Fitting an antibody to the charged face of a PepSY-like domain

A surface crowded with charges poses a chemical problem: its side chains are already well solvated, and a binder must repay the cost of displacing their water. The site considered here, on a PepSY-like domain-containing protein from Vaginella massiliensis, consists largely of strands that mix glutamate and aspartate with lysine, bordered by polar loops. The binder is an antibody Fv.

Target sequence: MKLKNAILGFAIMLGANAFAQKTTVATSELPESARTFIVNNFGKNKIAHATKESKMGRLKEYKVYLNNGTKIEFDANGNWEEIDAKQKAVPNKIIPQKIVNHVKKAFPRAKIVKIERDRKGFDVELSNGLDLKFNPQADFLRIED

Starting Fv: VH: QVQLQHSGGGLEQPGGSLRISCAASGFAVSSRDMSWVRQAPGKGLQWVSTIKGSRGRTHYADSVRGRFTVSRDTSKNMVYLQMNSLRVEDTALYYCVKVTSLGLFWGQGTLVTVSS VL: DIQMTQSPATLSVSPGETVTLSCRASQSILRYVAWYRHKAGQAPMILVSGYSGRQSGAPARFSGSGYGTEFTLTITSLQSEDFAVYYCLQDFDDPWTFGQGTKVEVK

Co-folded model of the target and the binder:
Amino acid sequence: MKLKNAILGFAIMLGANAFAQKTTVATSELPESARTFIVNNFGKNKIAHATKESKMGRLKEYKVYLNNGTKIEFDANGNWEEIDAKQKAVPNKIIPQKIVNHVKKAFPRAKIVKIERDRKGFDVELSNGLDLKFNPQADFLRIED
Amino acid sequence: QVQLQHSGGGLEQPGGSLRISCAASGFAVSSRDMSWVRQAPGKGLQWVSTIKGSRGRTHYADSVRGRFTVSRDTSKNMVYLQMNSLRVEDTALYYCVKVTSLGLFWGQGTLVTVSS
Amino acid sequence: DIQMTQSPATLSVSPGETVTLSCRASQSILRYVAWYRHKAGQAPMILVSGYSGRQSGAPARFSGSGYGTEFTLTITSLQSEDFAVYYCLQDFDDPWTFGQGTKVEVK
């Protein structure tokens, strides 16, 4: 795979950063906040791969792939935006307690396998296939169908 | 039950434009990543484009970047692929795909033919 | 992008045989492979994955194995519906990508 040789040739021809650009980053190039977050919440899971993406010359995000298959997206400042743990539970300490409590009560056999956040709140995917939406204060809004 | 209904396929000339559509039922298109995957005649499956769940970021295969635009209308629960500057090699059966941590769910596809 | 390379390109076999299809990733994808069966005129059907095992609705004759860069799909006792194209998919790194397919055809 030619991930390090990501398709940037178009920008060279045009002499401008008109396209989205995805490049591989070493662990040391990640924001300190992102590195600290991974150590604190995922312990000894190694970073298998990391990339950054810019659009129009402006850094937009980092994506980090752990050796257990968990994917974490961070904004340009190193704050997480998405955690996709695939088939595993997202660590509870990352998740607002109100969300953890709601899921435990309403879906006691399900795990939270993916969580996203932004200014509008949280989107949560459960292991049973349900999508839940919470507001920025982590109050339950609805099951998204 | 999850359903993905395709429309908008057809015949177009090289350099032309076409929009194909995917109507989702049984889930909200904003709750999951939605992808377009295509299969050219006699070829394998090729990922084309993804629109990410709640934040709506878009990603494209190199072969279509700058020519195709994926978008969605959450009020109508639709996903679209706007295909501009069409080429003969864009001829394919196009699938709309719901992406989940548990797997991929596919619609039936819609045929796009690009020929002179 | 991670390249997925399948072999053989075509496999000619008789019903009832056991076959093994191979898939190689251009870099480690740990266990994050999935196998799909694609019959003409139908949507691709997921069969097995390295992270979820055999999928609900997939026949027990399908099994997958592998870790890192080398993966296999084994089909025991081929049935008439198994003459189709099989794809491996990596779900480790964006964009997720398919192998080019292995066609399993009747001898």

All structures and binding outcomes here are computational predictions, and none has been measured experimentally. Numbering runs sequentially along each chain rather than following an antibody scheme. Binder residues are marked VH or VL, and unmarked residues belong to the target. Each round makes several swaps in the parent sequence, the best design so far, and is judged against it.

At the start, VH R32 in CDR-H1 pairs with target E125 and D131, while VH K52, R55 and R57 in CDR-H2 face a patch of glutamates. VL Y32 lies against target N68, G69 and K86, and the aspartates of CDR-L3 reach toward lysines.

Round 1 combines VH K52R with VH L104Y and is expected to hurt binding. The parent's VH K52 forms salt bridges with target E73 and E82, whereas VH L104 in CDR-H3 has no stable contact. Arginine preserves the charge, but the variant yields no reliable model of the complex, so the loss cannot be traced to either swap.

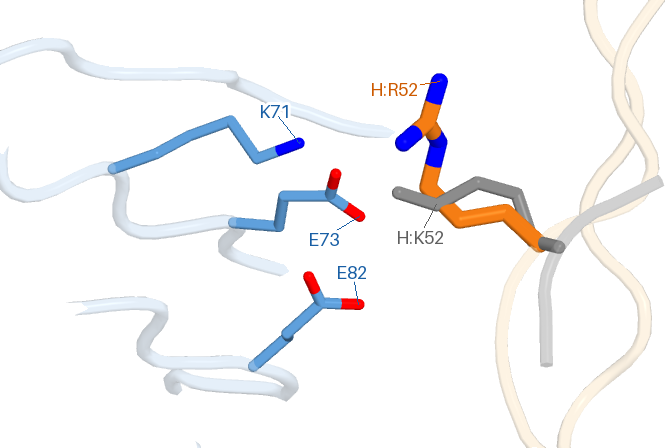
VH K52R is shown with target K71, E73 and E82, with the old side chain gray, the new one orange and target residues blue. Each close-up shows one of several predicted models, with close polar atoms joined by dashes; the discussion ignores those that don't recur across predictions.

Round 2 tries VH R32Y, VL Y32H and VL D94E, a set disfavored by the calculation. Tyrosine cannot reproduce the salt bridges of VH R32, histidine offers a smaller ring at VL 32, and glutamate lengthens an acid that pairs with target K63 and K71. Losing the positive charge is a plausible cause, though the binder's placement is too uncertain to tell.

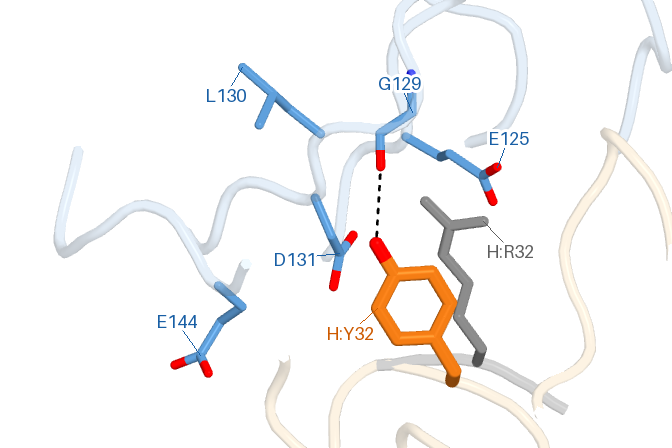
VH R32Y is shown near target E125, G129, L130, D131 and E144.

In round 3, VH T100S, VL L30F and VL Y32A are together predicted to be neutral. VH 100 grazes target E125 before and after. The binder shifts, VL A32 loses the tyrosine's contacts, and VL F30 rests on target A48 and H49, whereas leucine lay against N67 and N68. The new ring may make up for the missing one. The parent sequence is retained.

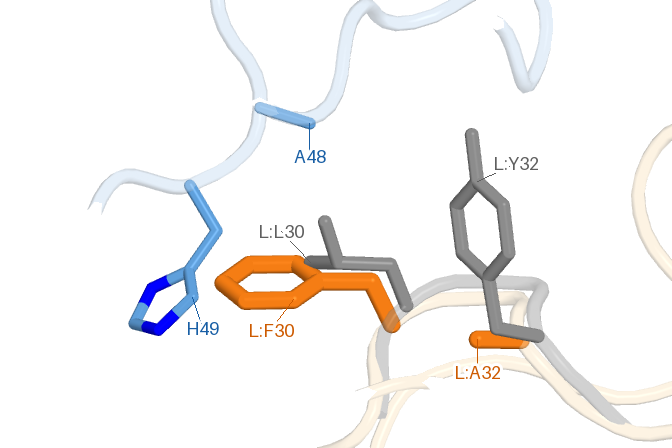
VL L30F and VL Y32A are shown with target A48 and H49, the old binder superimposed on the new pose.

Round 4 introduces VH G53S and VL Y51F, which are expected to enhance affinity greatly. VH S53 hydrogen-bonds to target E116, where glycine had no steady contact. In CDR-L2, VL 51 loses its hydroxyl and moves from target Q87 to N68 and G69, with a backbone hydrogen bond to K88. As the binder repositions, VL Y32 gains contact with target Y65, although some VH contacts are lost. A hydroxyl suits a carboxylate, and a plain ring may sit more easily over glycine, but their contributions cannot be separated. Both swaps enter the parent sequence.

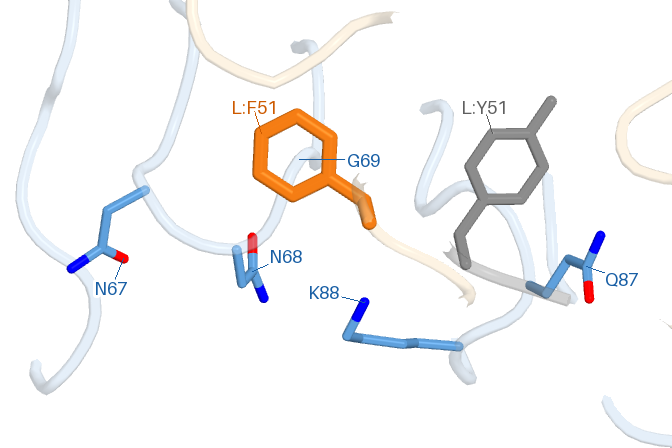
VL Y51F is shown with target N67, N68, G69, Q87 and K88.

Round 5, with VH S54D, VH S101E and VL F51Y, is predicted to be strongly deleterious. In the parent, VH S54 is near target E116, and VH S101 in CDR-H3 hydrogen-bonds to E125 and, through its backbone, to Q87. The variant has no dependable pose, but adding acids beside glutamates probably causes repulsion. Restoring the hydroxyl at VL 51 may also contribute.

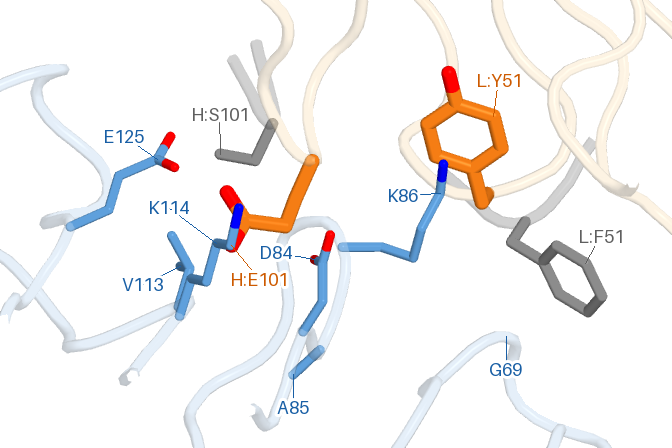
VL F51Y and VH S101E are shown on the earlier design's pose, near target G69, D84, A85, K86, V113, K114 and E125.

The swaps of round 6, VH A28S, VH R32K and VL S52I, are expected to reduce affinity. VH 28 still only brushes target E144, and VL 52 still lies against Q87. VH K32 keeps the salt bridges to E125 and D131 but no longer packs on E125. Arginine's broad guanidinium group may fit this spot better, although the contacts change too little to settle the cause.

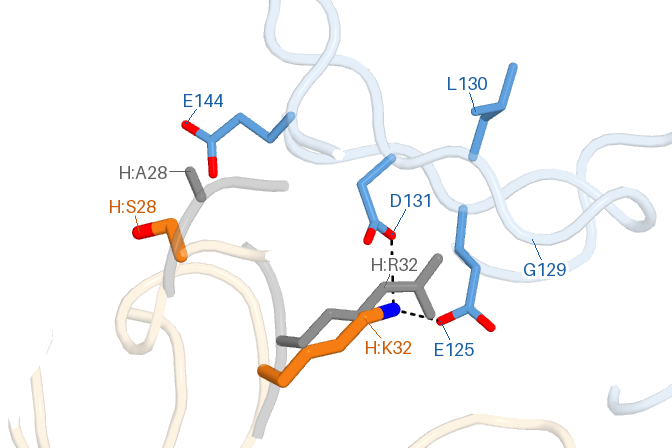
VH R32K and VH A28S are shown with target E125, G129, L130, D131 and E144.

Round 7 alters CDR-H1 with VH G26L, F27Y and R32M, and is predicted to be severely damaging. VH L26 remains peripheral, and VH Y27 settles on target D145. Methionine is long but uncharged, so the salt bridges from VH 32 to E125 and D131 disappear. The binder shifts, and VH S101 loses its bond to Q87. New salt bridges elsewhere apparently fail to compensate.

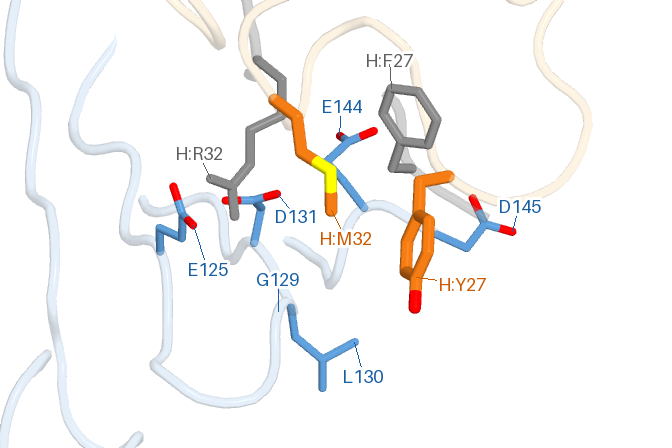
VH R32M and VH F27Y are shown with target E125, G129, L130, D131, E144 and D145.

Round 8 brings VH S53P, VH S101Y and VL D94E, and is strongly disfavored by the calculation. Proline removes the hydroxyl that bonds to target E116, and tyrosine puts a bulky ring where serine fits against E125. The parent's VL D94 has only a marginal contact with K63. This points toward loss of the serines as the cause, though no trustworthy pose is available to confirm it.

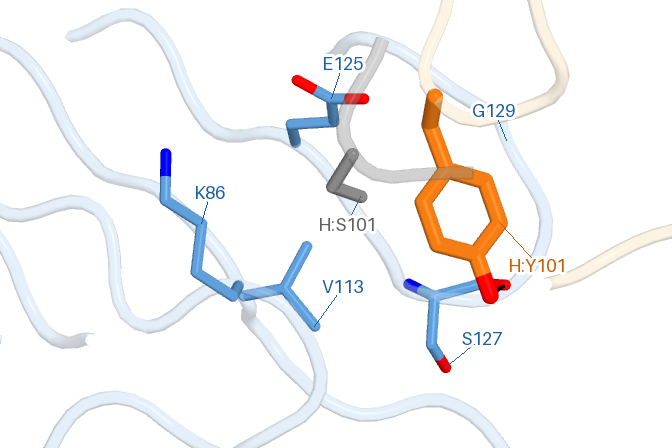
VH S101Y is shown near target K86, V113, E125, S127 and G129.

In round 9, VH A28S, K52R and T100S are predicted to be beneficial. VH S28 draws closer to target E144 and forms a backbone-to-backbone hydrogen bond, while VH 100 changes little. VH K52 has no stable contact in the current parent, but arginine pairs with E73 and E82, despite approaching the like charge of K63. Its longer reach may explain part of the gain. Each swap has already appeared in a set that did not advance, which shows why a group's result is no verdict on its members. All three are carried forward.

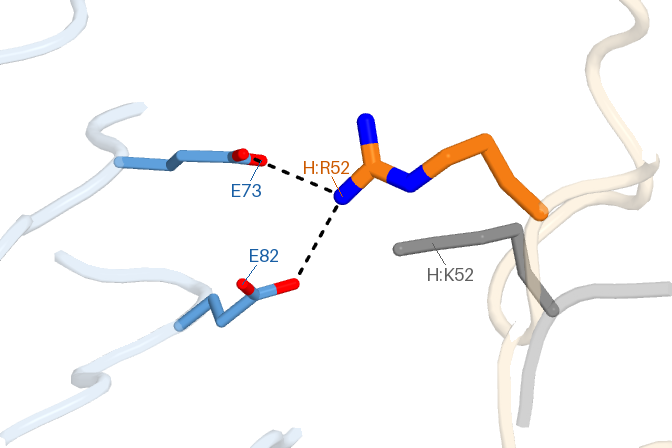
VH K52R is shown with target E73 and E82.

Round 10 tests VH S28R, VH S54H and VL Y32E, which are expected to hurt binding. VH R28 stays against target E144 without the backbone bond, and VH H54 reaches D118. VL E32 gains a salt bridge to K86 but gives up the tyrosine's packing on Y65, G69 and K71 and its hydrogen bond to the G69 backbone. VH S101 also loses its bonds to Q87 and E125. An exposed ion pair seems a poor exchange for these contacts.

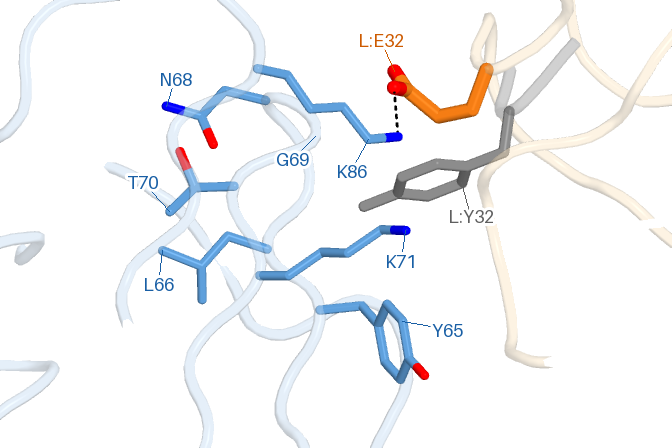
VL Y32E is shown with target Y65, L66, N68, G69, T70, K71 and K86.

Round 11 pairs VH R32K with VL Q55T and is predicted to be deleterious. Lysine again keeps the salt bridges, but loses arginine's packing on target E125 and its hydrogen bond to the V124 backbone. The shorter VL T55 no longer hydrogen-bonds to Q87, and VH S101 trades Q87 and E125 for D84 and K86. The resemblance to round 6 suggests that VH 32 needs shape as well as charge.

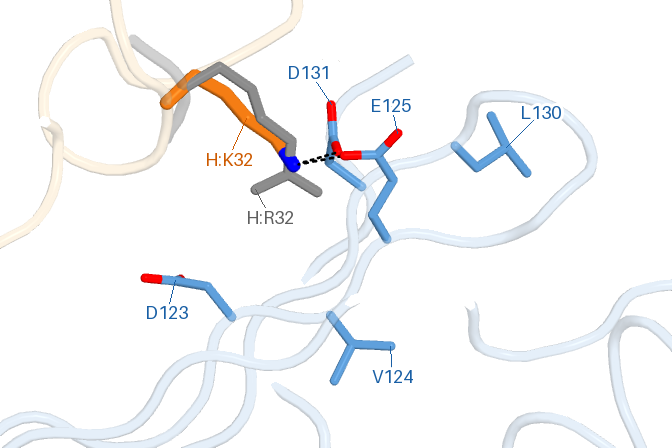
VH R32K is shown with target D123, V124, E125, L130 and D131.

Round 12, comprising VH L102I, VL V33F and VL P95A, is predicted to be tolerated, with no clear gain. VH I102 packs on target G129, which leucine only skims. Neither VL position has a steady target contact before or after, although VL D94 gains a salt bridge to K22. The parent sequence stays unchanged.

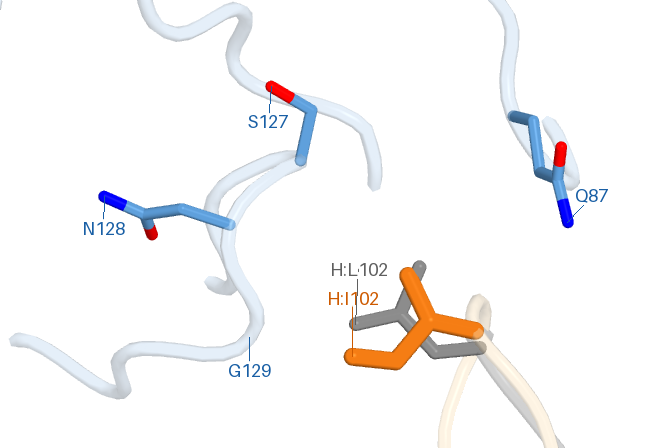
VH L102I is shown with target Q87, S127, N128 and G129.

In round 13, VH R57K, VL F51Y and VL S52V are expected to reduce affinity sharply. The binder shifts, and VH K57 pairs with target E61 and E73 instead of E53 and E61. VL V52 remains against Q87. VL Y51 leaves N68 and G69 and returns to Q87, its partner in the starting design, suggesting that the hydroxyl encourages a less favorable placement.

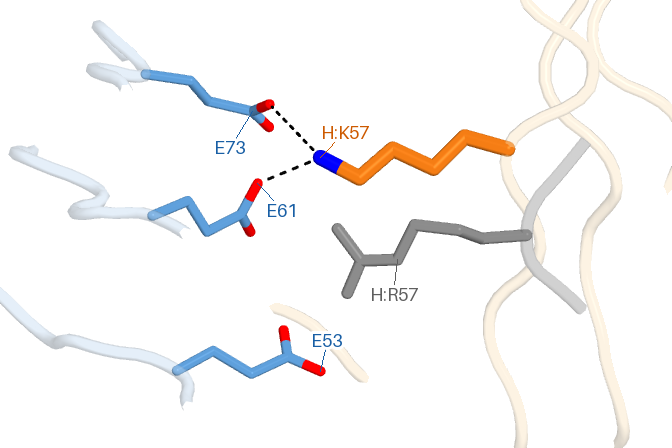
VH R57K is shown with target E53, E61 and E73.

Round 14 makes VL Y32Q and VL S52T, and is predicted to be highly damaging. VL T52 still packs on target Q87, but VL Q32 makes only glancing contact with G69 and K86. In the shifted complex, VL Q55 loses its bond to Q87, and VL D91 loses those to K71 and K86. The tyrosine probably helps seat the light chain. Its removal is predicted to be tolerated in round 3, but there the parent differs and VL F30 supplies another ring.

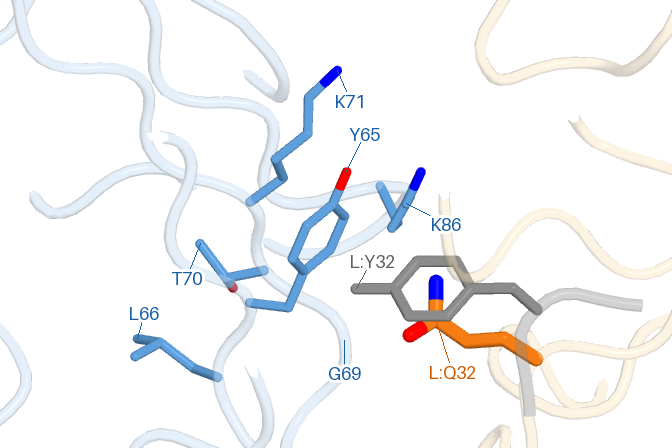
VL Y32Q is shown with target Y65, L66, G69, T70, K71 and K86.

Round 15 combines VH L104Y, VL V33F and VL P95A, and is favored by the calculation. None of these positions holds a steady target contact with either side chain. Yet the binder shifts: VH S31 gains hydrogen bonds to target K114 and D123, and VH R52 gives up E82 and gains E53. The effect is presumably indirect, through loop shape or VH–VL packing. Comparison with round 12 hints at a role for VH Y104, but that round also changes VH 102. All three swaps are kept.

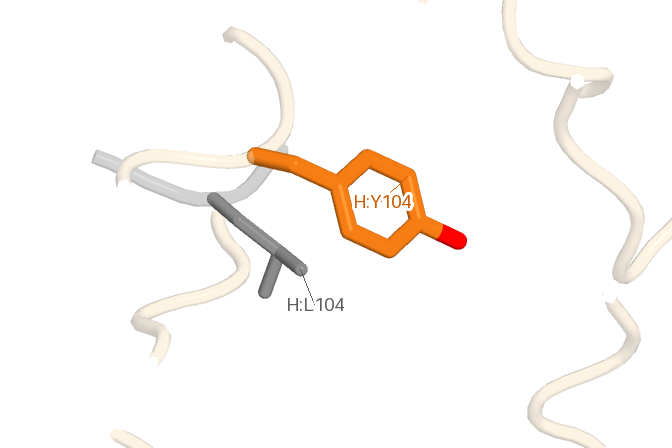
VH L104Y is shown, with no target residue near enough to be drawn.

This design is the best overall, with a confidently modelled interface and far better predicted binding than the start. It carries VH A28S, K52R, G53S, T100S and L104Y, together with VL V33F, Y51F and P95A.

Final Fv: VH: QVQLQHSGGGLEQPGGSLRISCAASGFSVSSRDMSWVRQAPGKGLQWVSTIRSSRGRTHYADSVRGRFTVSRDTSKNMVYLQMNSLRVEDTALYYCVKVSSLGYFWGQGTLVTVSS VL: DIQMTQSPATLSVSPGETVTLSCRASQSILRYFAWYRHKAGQAPMILVSGFSGRQSGAPARFSGSGYGTEFTLTITSLQSEDFAVYYCLQDFDDAWTFGQGTKVEVK

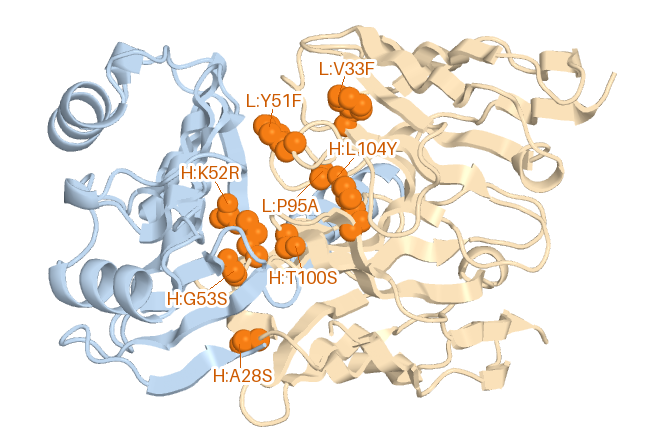
The final complex is shown with the target pale blue, the binder pale orange and the side chains that differ from the start as orange spheres.

The predictions favor a binder that meets this target's acidic strands with arginines: VH R32 against E125 and D131, and VH R52, R55 and R57 across E53, E61, E73 and E81. Between these, they favor small hydroxyl side chains, with VH S53 at E116 and VH S101 at E125. On the light chain they favor rings, VL Y32 and F51, over target G69 and K86, while VL D93 and D94 pair with K22 and K63 in the final model. Supporting positions such as VH 104 are also worth varying.

The calculations argue against replacing VH R32, even with lysine, and against acids or bulky rings at VH 101. They also discourage polar substitutes for VL Y32 and a return to tyrosine at VL 51. Because every round changes several residues, these preferences are inferences from recurring patterns, and each may depend on the surrounding sequence.